# Shaping a minibinder against FMN-dependent NADH-azoreductase

The starting design was a 68-residue minibinder with an N-terminal loop, three strands and one helix. It lay along a strand of its target, the FMN-dependent NADH-azoreductase from Pseudomonadota.

Target sequence: MDPQPAIRAAVALSNQLIAELKASDLLVIGAPMYNLNVPTDLKKWFDLVARALETFRYTDSWPQGLVEGVRAVVVSSRGGIHQGETTDAITPYLRAVLGLMGIHEVEFIYAEGLDNRPHGRDAGIASARAQIAQLAVPA

Starting binder sequence: MKFKKKNGKPLKTQVVFVVDEDGDIEDLVYLLYSLLKSLGIVPEDATVVAFSPDPDTGDPVIKPKRLN

Here is the predicted structure of the unmutated complex.
Amino acid sequence: MDPQPAIRAAVALSNQLIAELKASDLLVIGAPMYNLNVPTDLKKWFDLVARALETFRYTDSWPQGLVEGVRAVVVSSRGGIHQGETTDAITPYLRAVLGLMGIHEVEFIYAEGLDNRPHGRDAGIASARAQIAQLAVPA
Amino acid sequence: MKFKKKNGKPLKTQVVFVVDEDGDIEDLVYLLYSLLKSLGIVPEDATVVAFSPDPDTGDPVIKPKRLN
Repeated sequence: MDPQPAIRAAVALSNQLIAELKASDLLVIGAPMYNLNVPTDLKKWFDLVARALETFRYTDSWPQGLVEGVRAVVVSSRGGIHQGETTDAITPYLRAVLGLMGIHEVEFIYAEGLDNRPHGRDAGIASARAQIAQLAVPA
Repeated sequence: MKFKKKNGKPLKTQVVFVVDEDGDIEDLVYLLYSLLKSLGIVPEDATVVAFSPDPDTGDPVIKPKRLN
């Protein structure tokens, strides 16, 4: 099996995703919590877009992000309640990897307690909708 | 509004999420859709990257989609 076509496809996909990201004003990320972290495939998306000389560059100190003019909203669903707890590995990871690329204006929408009984799901969805409403209020 | 129009122009938006065949992302997808509607983002202003692995190879499959 020739690995060259697969490598070329991965690079082409990475180039496409980077171009789309750089052309955006807003990045919206769905980040459900699976086993206390982001899904594997969301990590793969970041692996494809976080590339030296495309979305960040090394310096003598901290890396410099190369993505400009992009802001982000993360919608993160969780079966339990993790916001503000040490079990929330998602929030710090997403801030760090987005920040690496230069995306520093990041808002989080949390839908938590979705597996809690008896009414956690309804409360979690209602809370997330209220958070969304705060972002969307027209001037 | 934190994510208002840029210089009076619509916000070009990329939506990234993972599609799982278990289907337990329904609440997430509902909230993503609710967010876009609340921000007034129409399909021609949005590119959806629904990222999932190819079931045969395990390689990622990304298909830009309209939101309808």

All structures and binding outcomes described here were computed predictions, not measurements.

Binder residues K12, Q14 and V16 formed backbone hydrogen bonds along the target's D25 to G30 segment. On one side of this pairing, the binder's helix rested against target V28, V73, V75, I125 and I132. On the other, its second and third strands met target L13, L17, D41 and L48. The N-terminal loop reached target R71, E107 and the C-terminal tail.

Each trial mutated the best binder so far, called the parent.

## The paired strand and its neighbours

Trial 1 combined F17P and P53K. In the parent, F17 on the first strand only grazed target G30, as P53 on the second did target D41. The variant was a comparable predicted binder, and the parent was kept. P17 still brushed G30, while K53 found no lasting partner. Both original side chains probably contributed little in this pose.

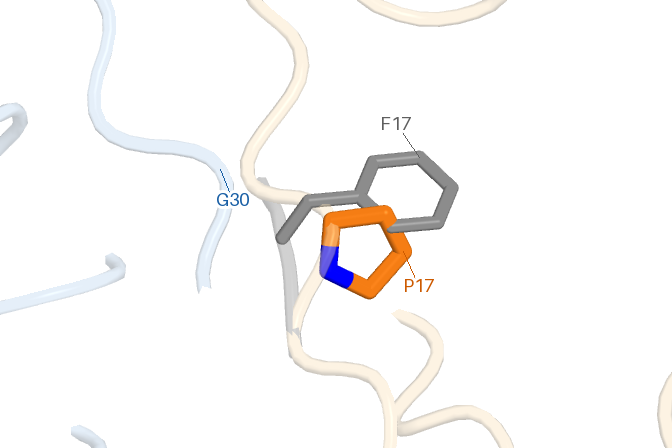
F17P beside target G30, with the old side chain in gray, the new one in orange and the target in blue. Each close-up shows one of several predicted models, with close polar atoms joined by dashes; a bond that most other predictions lack is treated as absent in the text.

Trial 2 made V15L and I62L. Binder V15 lay against target V28, and I62, on the third strand, against target L13 and L17. The result was a far better predicted binder and became the parent. L15 still met V28, and L62 kept L13. The pose shifted, giving binder V18 a backbone hydrogen bond with target G30, although binder D27 lost its salt bridge to target R121. Longer strand pairing may explain the gain, but neither mutation was tested alone.

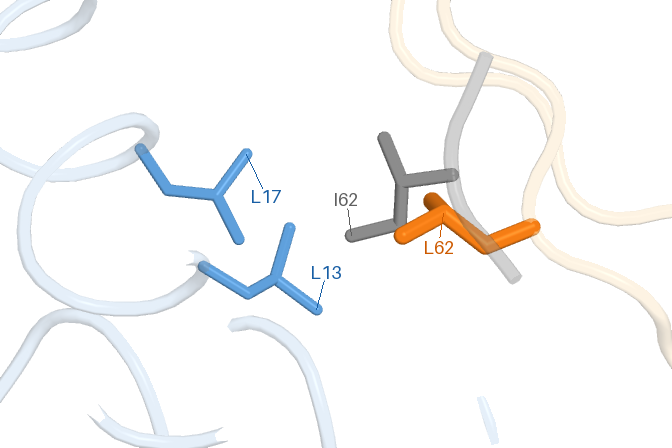
I62L with target L13 and L17.

Trial 3 introduced L15K and V29I. Binder L15 touched target V28, while V29, in the helix, touched target V28 and V75. This pair gave a far poorer predicted binder and was dropped. I29 kept both partners, but K15 only skimmed V28. Placing a charge against this nonpolar surface was a plausible cost, though the larger isoleucine may also have interfered.

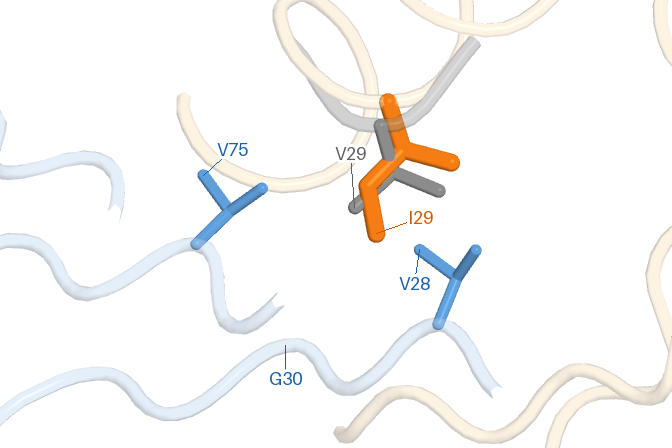
V29I with target V28, G30 and V75.

## The N-terminal loop and accompanying sites

Trial 4 changed the loop with K2E and P10K. Binder K2 formed a salt bridge with target E107 and leaned on L135, whereas P10 hardly reached target D25. The variant was a far poorer predicted binder, so the parent stood. E2 had no stable contact, K10 remained marginal, and the pose moved. Repulsion between the new glutamate and target E107 could have contributed, as could the flexibility gained by removing a proline.

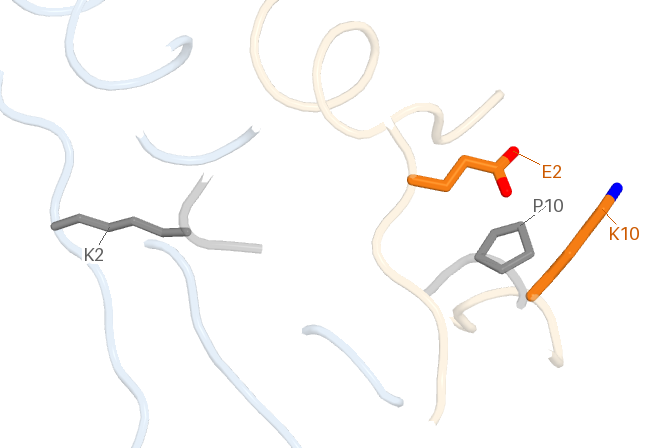
K2E and P10K, with the old binder superimposed on the new pose.

Trial 5 paired M1N with L35I. Binder M1 lay along target A136, V137 and P138, and L35, in the helix, met target I132. Predicted binding was about the same, and neither mutation was retained. N1 kept the tail contacts and added hydrogen bonds to the target backbone, while I35 touched I132 only lightly. Small gains and losses may have cancelled.

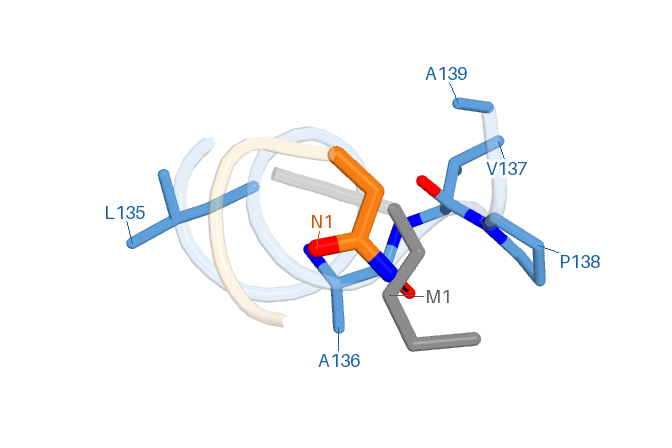
M1N beside target residues L135 to A139.

Trial 6 tested K4E and F17Y. Binder K4 brushed target R71 and A139, and F17 now rested on target G30. The outcome was a similar predicted binder, leaving the parent in place. E4 grazed R71, and Y17 still covered G30. Position 4 seemed too peripheral for its charge to matter much, and tyrosine preserved the aromatic ring at position 17.

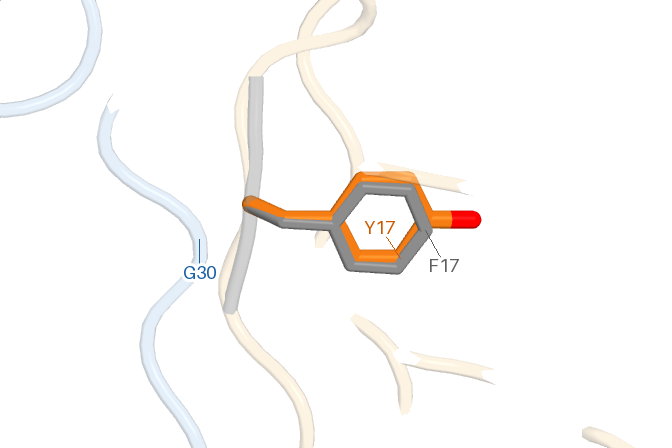
F17Y with target G30.

Trial 7 made K2R and D20A. Binder K2 engaged target E107 and L135, while D20, just beyond the first strand, touched target P32. The design proved a far poorer predicted binder and was set aside. R2 kept the salt bridge but not the lysine's packing, A20 made no steady contact, and binder V18 lost its backbone bond to target G30. Keeping the positive charge was not enough here, and either mutation could have loosened the fit.

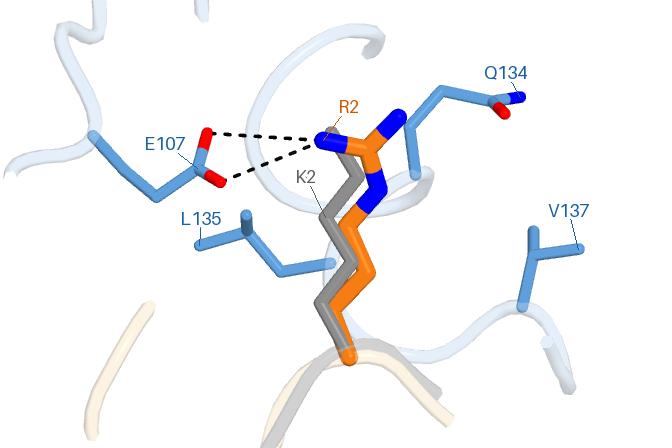
K2R with target E107, Q134, L135 and V137.

## The sheet facing the target's helices

Trial 8 brought in S34N on the helix and P64I on the third strand. Neither original residue had a consistent target contact. This was a better predicted binder, and both mutations were carried forward. N34 remained without a partner, while I64 lightly touched target L13, Q16 and L17. Binder V49 gained contact with target L17, and binder T47 took over from Q14 in hydrogen bonding to target E20. Removing proline may have regularized the strand, although a contribution from S34N could not be excluded.

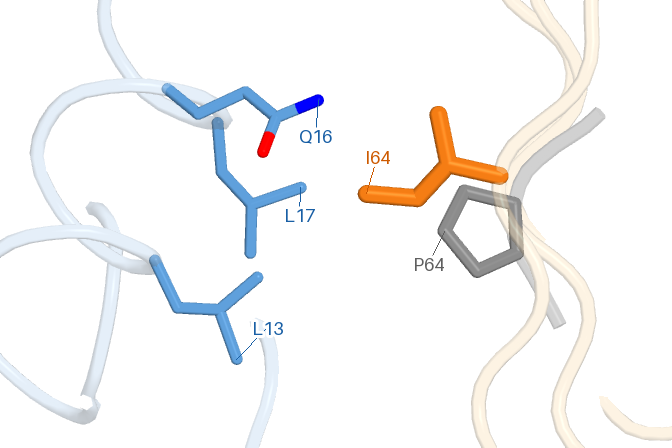
P64I with target L13, Q16 and L17.

Trial 9 applied F51A and I64V. Binder F51, on the second strand, lay against target D41 and W45, and I64 skimmed target L13, Q16 and L17. A better predicted binder emerged and became the parent. A51 kept only D41, and V64 retained the same light contacts. Binder P60 gained packing against target T40 and a backbone hydrogen bond to K44, while binder V18 reached target L42. The smaller side chains may together have let the sheet settle closer.

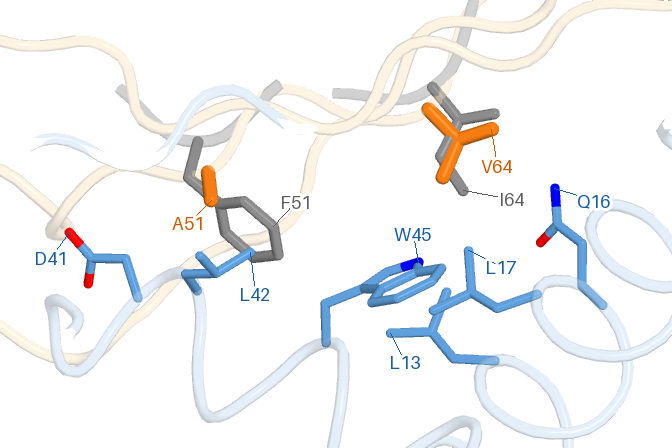
F51A and I64V with target L13, Q16, L17, D41, L42 and W45.

Trial 10 combined F3K with the reversion A51F. Binder F3 nestled among target L26, R71, V73 and L135, and A51 touched target D41. The variant was a far poorer predicted binder and was discarded. K3 kept only R71. F51 regained target W45, but binder P60 lost target T40. Leaving a largely hydrophobic pocket unfilled was probably costly, and the restored bulk at position 51 may have added to the loss.

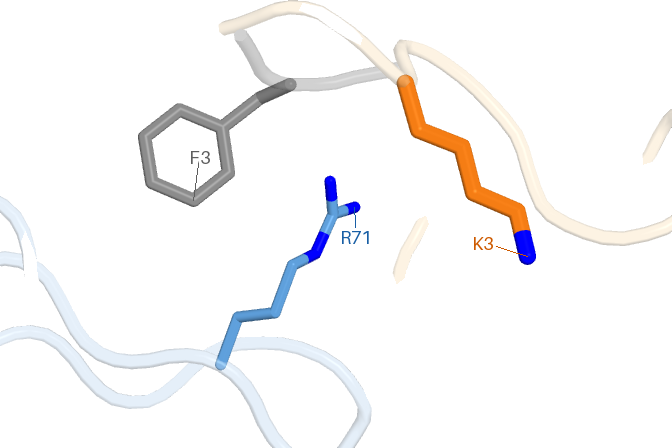
F3K near target R71, with the old binder superimposed on the new pose.

## The central strand and its flanks

Trial 11 introduced V18A and D20E. Binder V18 paired with the backbone of target G30 and contacted P32, Y34, P39 and L42, while D20 grazed target P32 and Y34. The result was a poorer predicted binder, and the parent remained. A18 touched only target D41 and L42, without the backbone bond, and E20 had no lasting contact. Alanine was perhaps too small to secure the strand's end, though its effect was not separated from that of D20E.

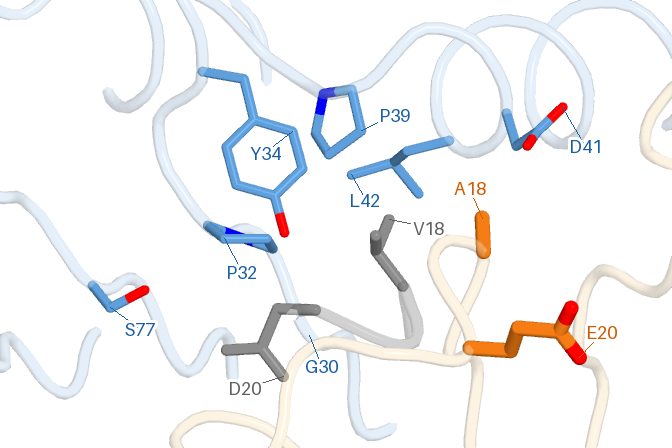
V18A and D20E with target G30, P32, Y34, P39, D41 and L42.

Trial 12 made K4H and T13F. Binder K4 had no stable partner in this parent, and T13, on the first strand, rested on target L26. These mutations produced a far poorer predicted binder and were not kept. H4 brushed target R71, and F13 reached both target L26 and V28. Elsewhere, binder V18 lost target Y34, and binder T47 lost its hydrogen bond to target E20. The local contacts did not explain the size of the loss, although the bulky ring may have disturbed the strand's seating.

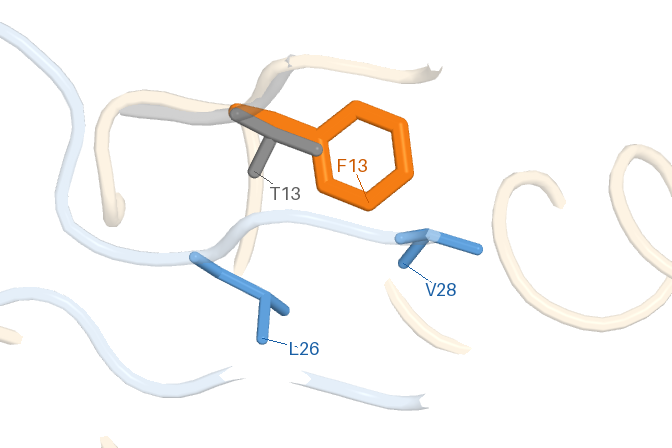
T13F with target L26 and V28.

Trial 13 altered the third strand with V64I and R66K. Binder V64 lightly touched target L13, Q16 and L17, and R66 formed a salt bridge with target E20. The variant was about as good a predicted binder as the parent, which was retained. I64 sat more firmly against Q16 and L17, while K66 lost the bridge. Either the bridge mattered little or the added packing offset it.

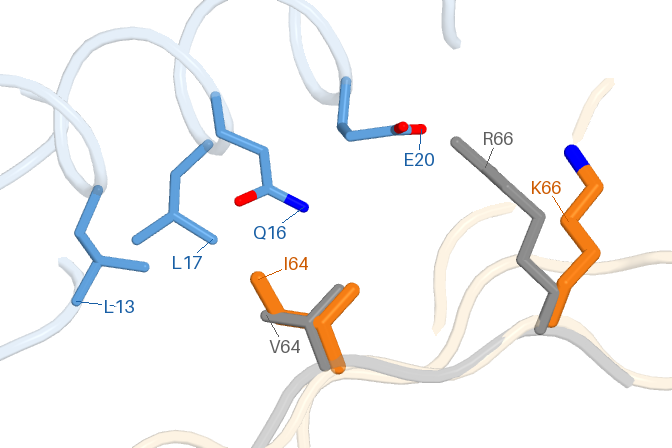
V64I and R66K with target L13, Q16, L17 and E20.

Trial 14 paired L39H in the helix with V49A in the second strand. Binder L39 just reached target A136, and V49 skimmed target L17 and W45. The design was a far poorer predicted binder and went no further. H39 contacted target I132, A133 and A136, while A49 stayed marginal. Binder V16 lost target L27, however, and binder V18 lost its backbone bond to target G30. Changes on the flanks may thus have unsettled the central pairing.

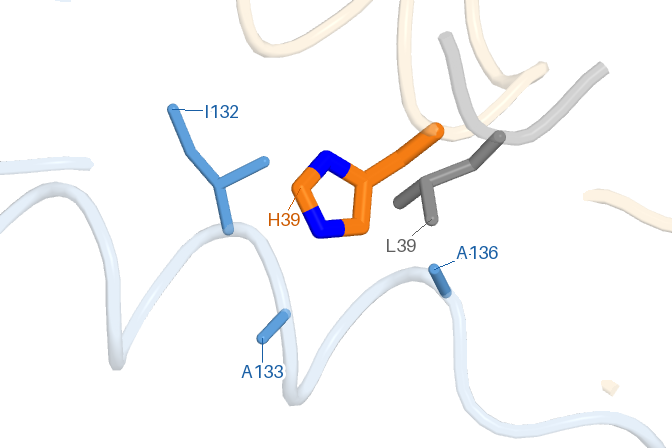
L39H with target I132, A133 and A136, the old binder being superimposed on the new pose.

Trial 15 tested P60Q and R66L. Binder P60 sat against target T40, D41 and K44, and R66 paired with target E20. This made a poorer predicted binder, so the parent stayed. Q60 hydrogen bonded to D41 but lost T40 and K44, and L66 had no steady partner. Since the salt bridge had disappeared without a net penalty in trial 13, losing proline's compact fit was a likely cost, though leucine's own effect was unknown.

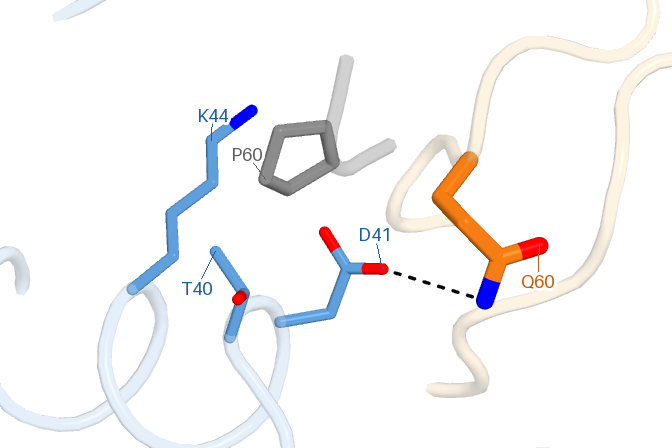
P60Q with target T40, D41 and K44.

Trial 16 changed adjacent strand residues with V16A and F17L. The side chain of binder V16 touched target L27 and W45, and F17 covered target G30. The variant, a far poorer predicted binder, was dropped. A16 kept its backbone bonds and W45 but lost L27, while L17 of the binder only grazed G30. Position 17 had tolerated proline and tyrosine in earlier parents, which suggested, without proving, that the lost bulk at position 16 mattered more.

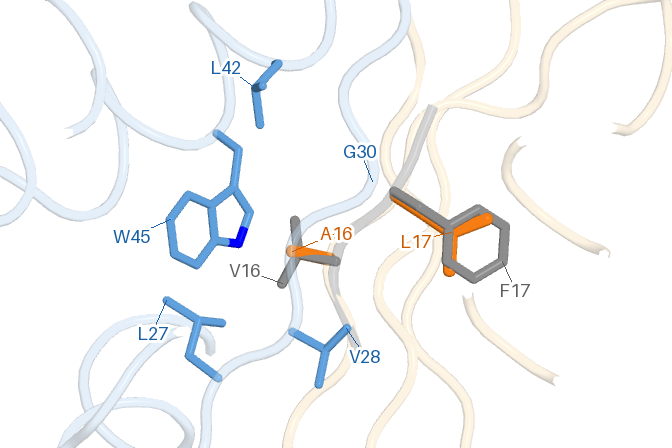
V16A and F17L with target L27, V28, G30, L42 and W45.

Trial 17 combined V16I with R66Y. Binder V16 contacted target L27 and W45, and R66 bridged to target E20. Predicted binding was essentially unchanged, and so was the parent. I16 preserved both the packing and the backbone bonds, while Y66 hydrogen bonded to E20. Isoleucine, being β-branched and hydrophobic like valine, apparently filled the same role.

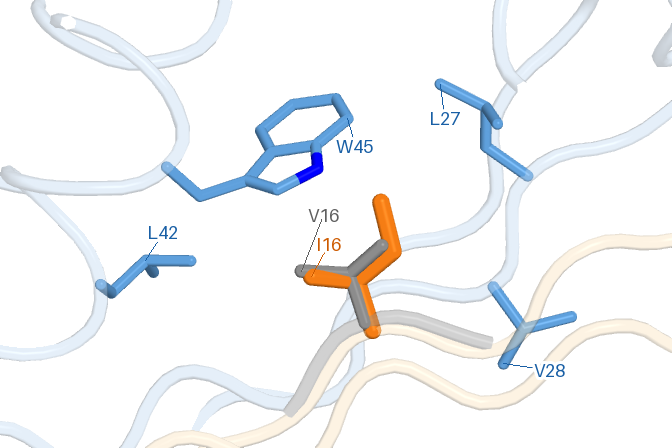
V16I with target L27, V28, L42 and W45.

## The helix face and the chain termini

Trial 18 made M1S and I25L. In this parent M1 touched target E107, and I25, in the helix, spanned target G30 to P32 and V75 to S77. The result was a comparable predicted binder and was not adopted. S1 brushed the target's tail, and L25 kept all but S76 and S77. Leucine seemed to cover enough of this mostly nonpolar patch.

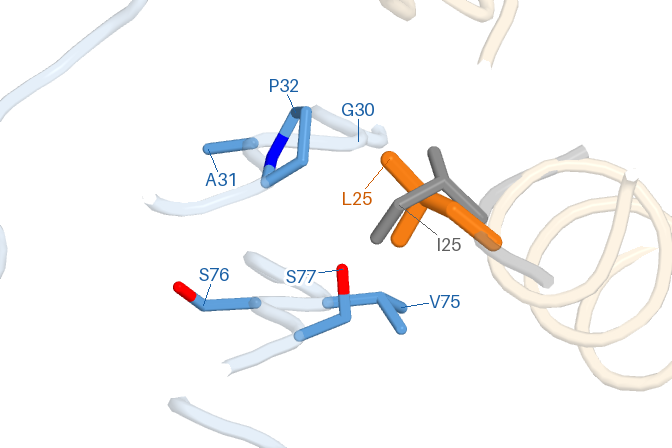
I25L with target G30, A31, P32, V75, S76 and S77.

Trial 19 introduced M1K and R66K. Binder M1 lay against target E107, and R66 formed its salt bridge with target E20. The variant was neither a better nor a poorer predicted binder, and the parent was kept. K1 touched E107 without forming a salt bridge, and K66 again had no stable contact. Both positions appeared to be permissive.

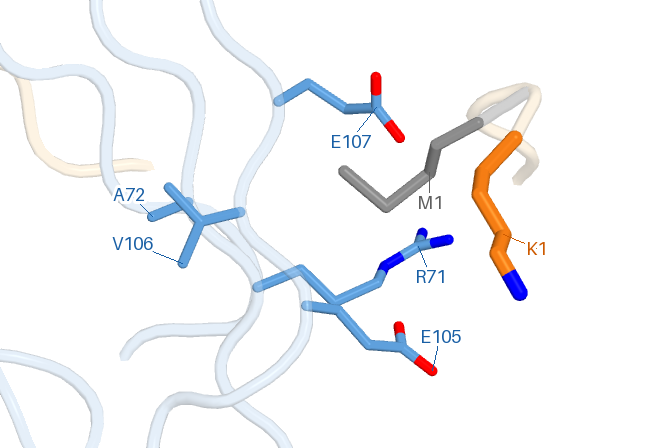
M1K with target R71, A72, E105, V106 and E107.

## The whole interface

The best design came from trial 9 and carried V15L, S34N, F51A, I62L and P64V. It was a far better predicted binder than the starting design, and its interface was modelled with confidence.

Final binder sequence: MKFKKKNGKPLKTQLVFVVDEDGDIEDLVYLLYNLLKSLGIVPEDATVVAASPDPDTGDPVLKVKRLN

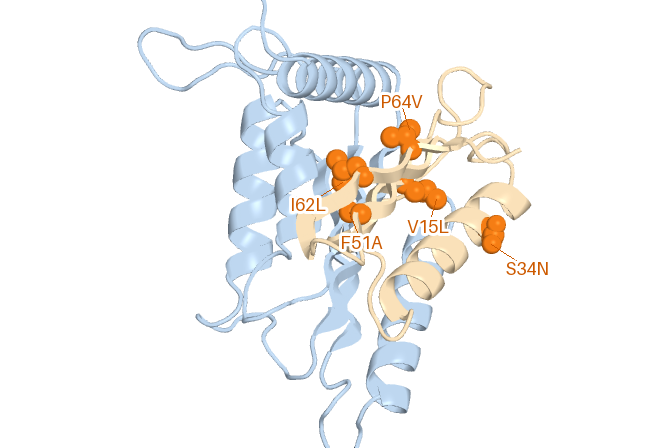
The final complex, with the target in pale blue, the binder in pale orange and the side chains that differ from the start as orange spheres.

Because mutations came in pairs, the preferences of single positions remained inferences. Above all, the predictions favored a binder strand paired with the target from D25 through G30. Along that strand they favored leucine at position 15 against target V28, valine or isoleucine at 16 against target L27 and W45, and valine at 18 among target P32, Y34, P39 and L42. Variants with lysine at 15, alanine at 16 or 18, or phenylalanine in place of T13 fared worse.

On one flank, the favored binder kept the aromatic F3 among target L26, V73 and L135, with a lysine at position 2. Its helix presented the aliphatic I25, L28, V29, L32 and L35 to the surface around target V75 and I132. On the other flank, the predictions favored a small residue at binder position 51, proline at 60, leucine at 62, and valine or isoleucine at 64.

Binder positions 1, 4, 17 and 66 each accepted some substitutions with little predicted effect. The changes to avoid were charges at hydrophobic sites, smaller side chains at the strand's anchoring positions, and new peripheral contacts that came at the expense of the central backbone pairing.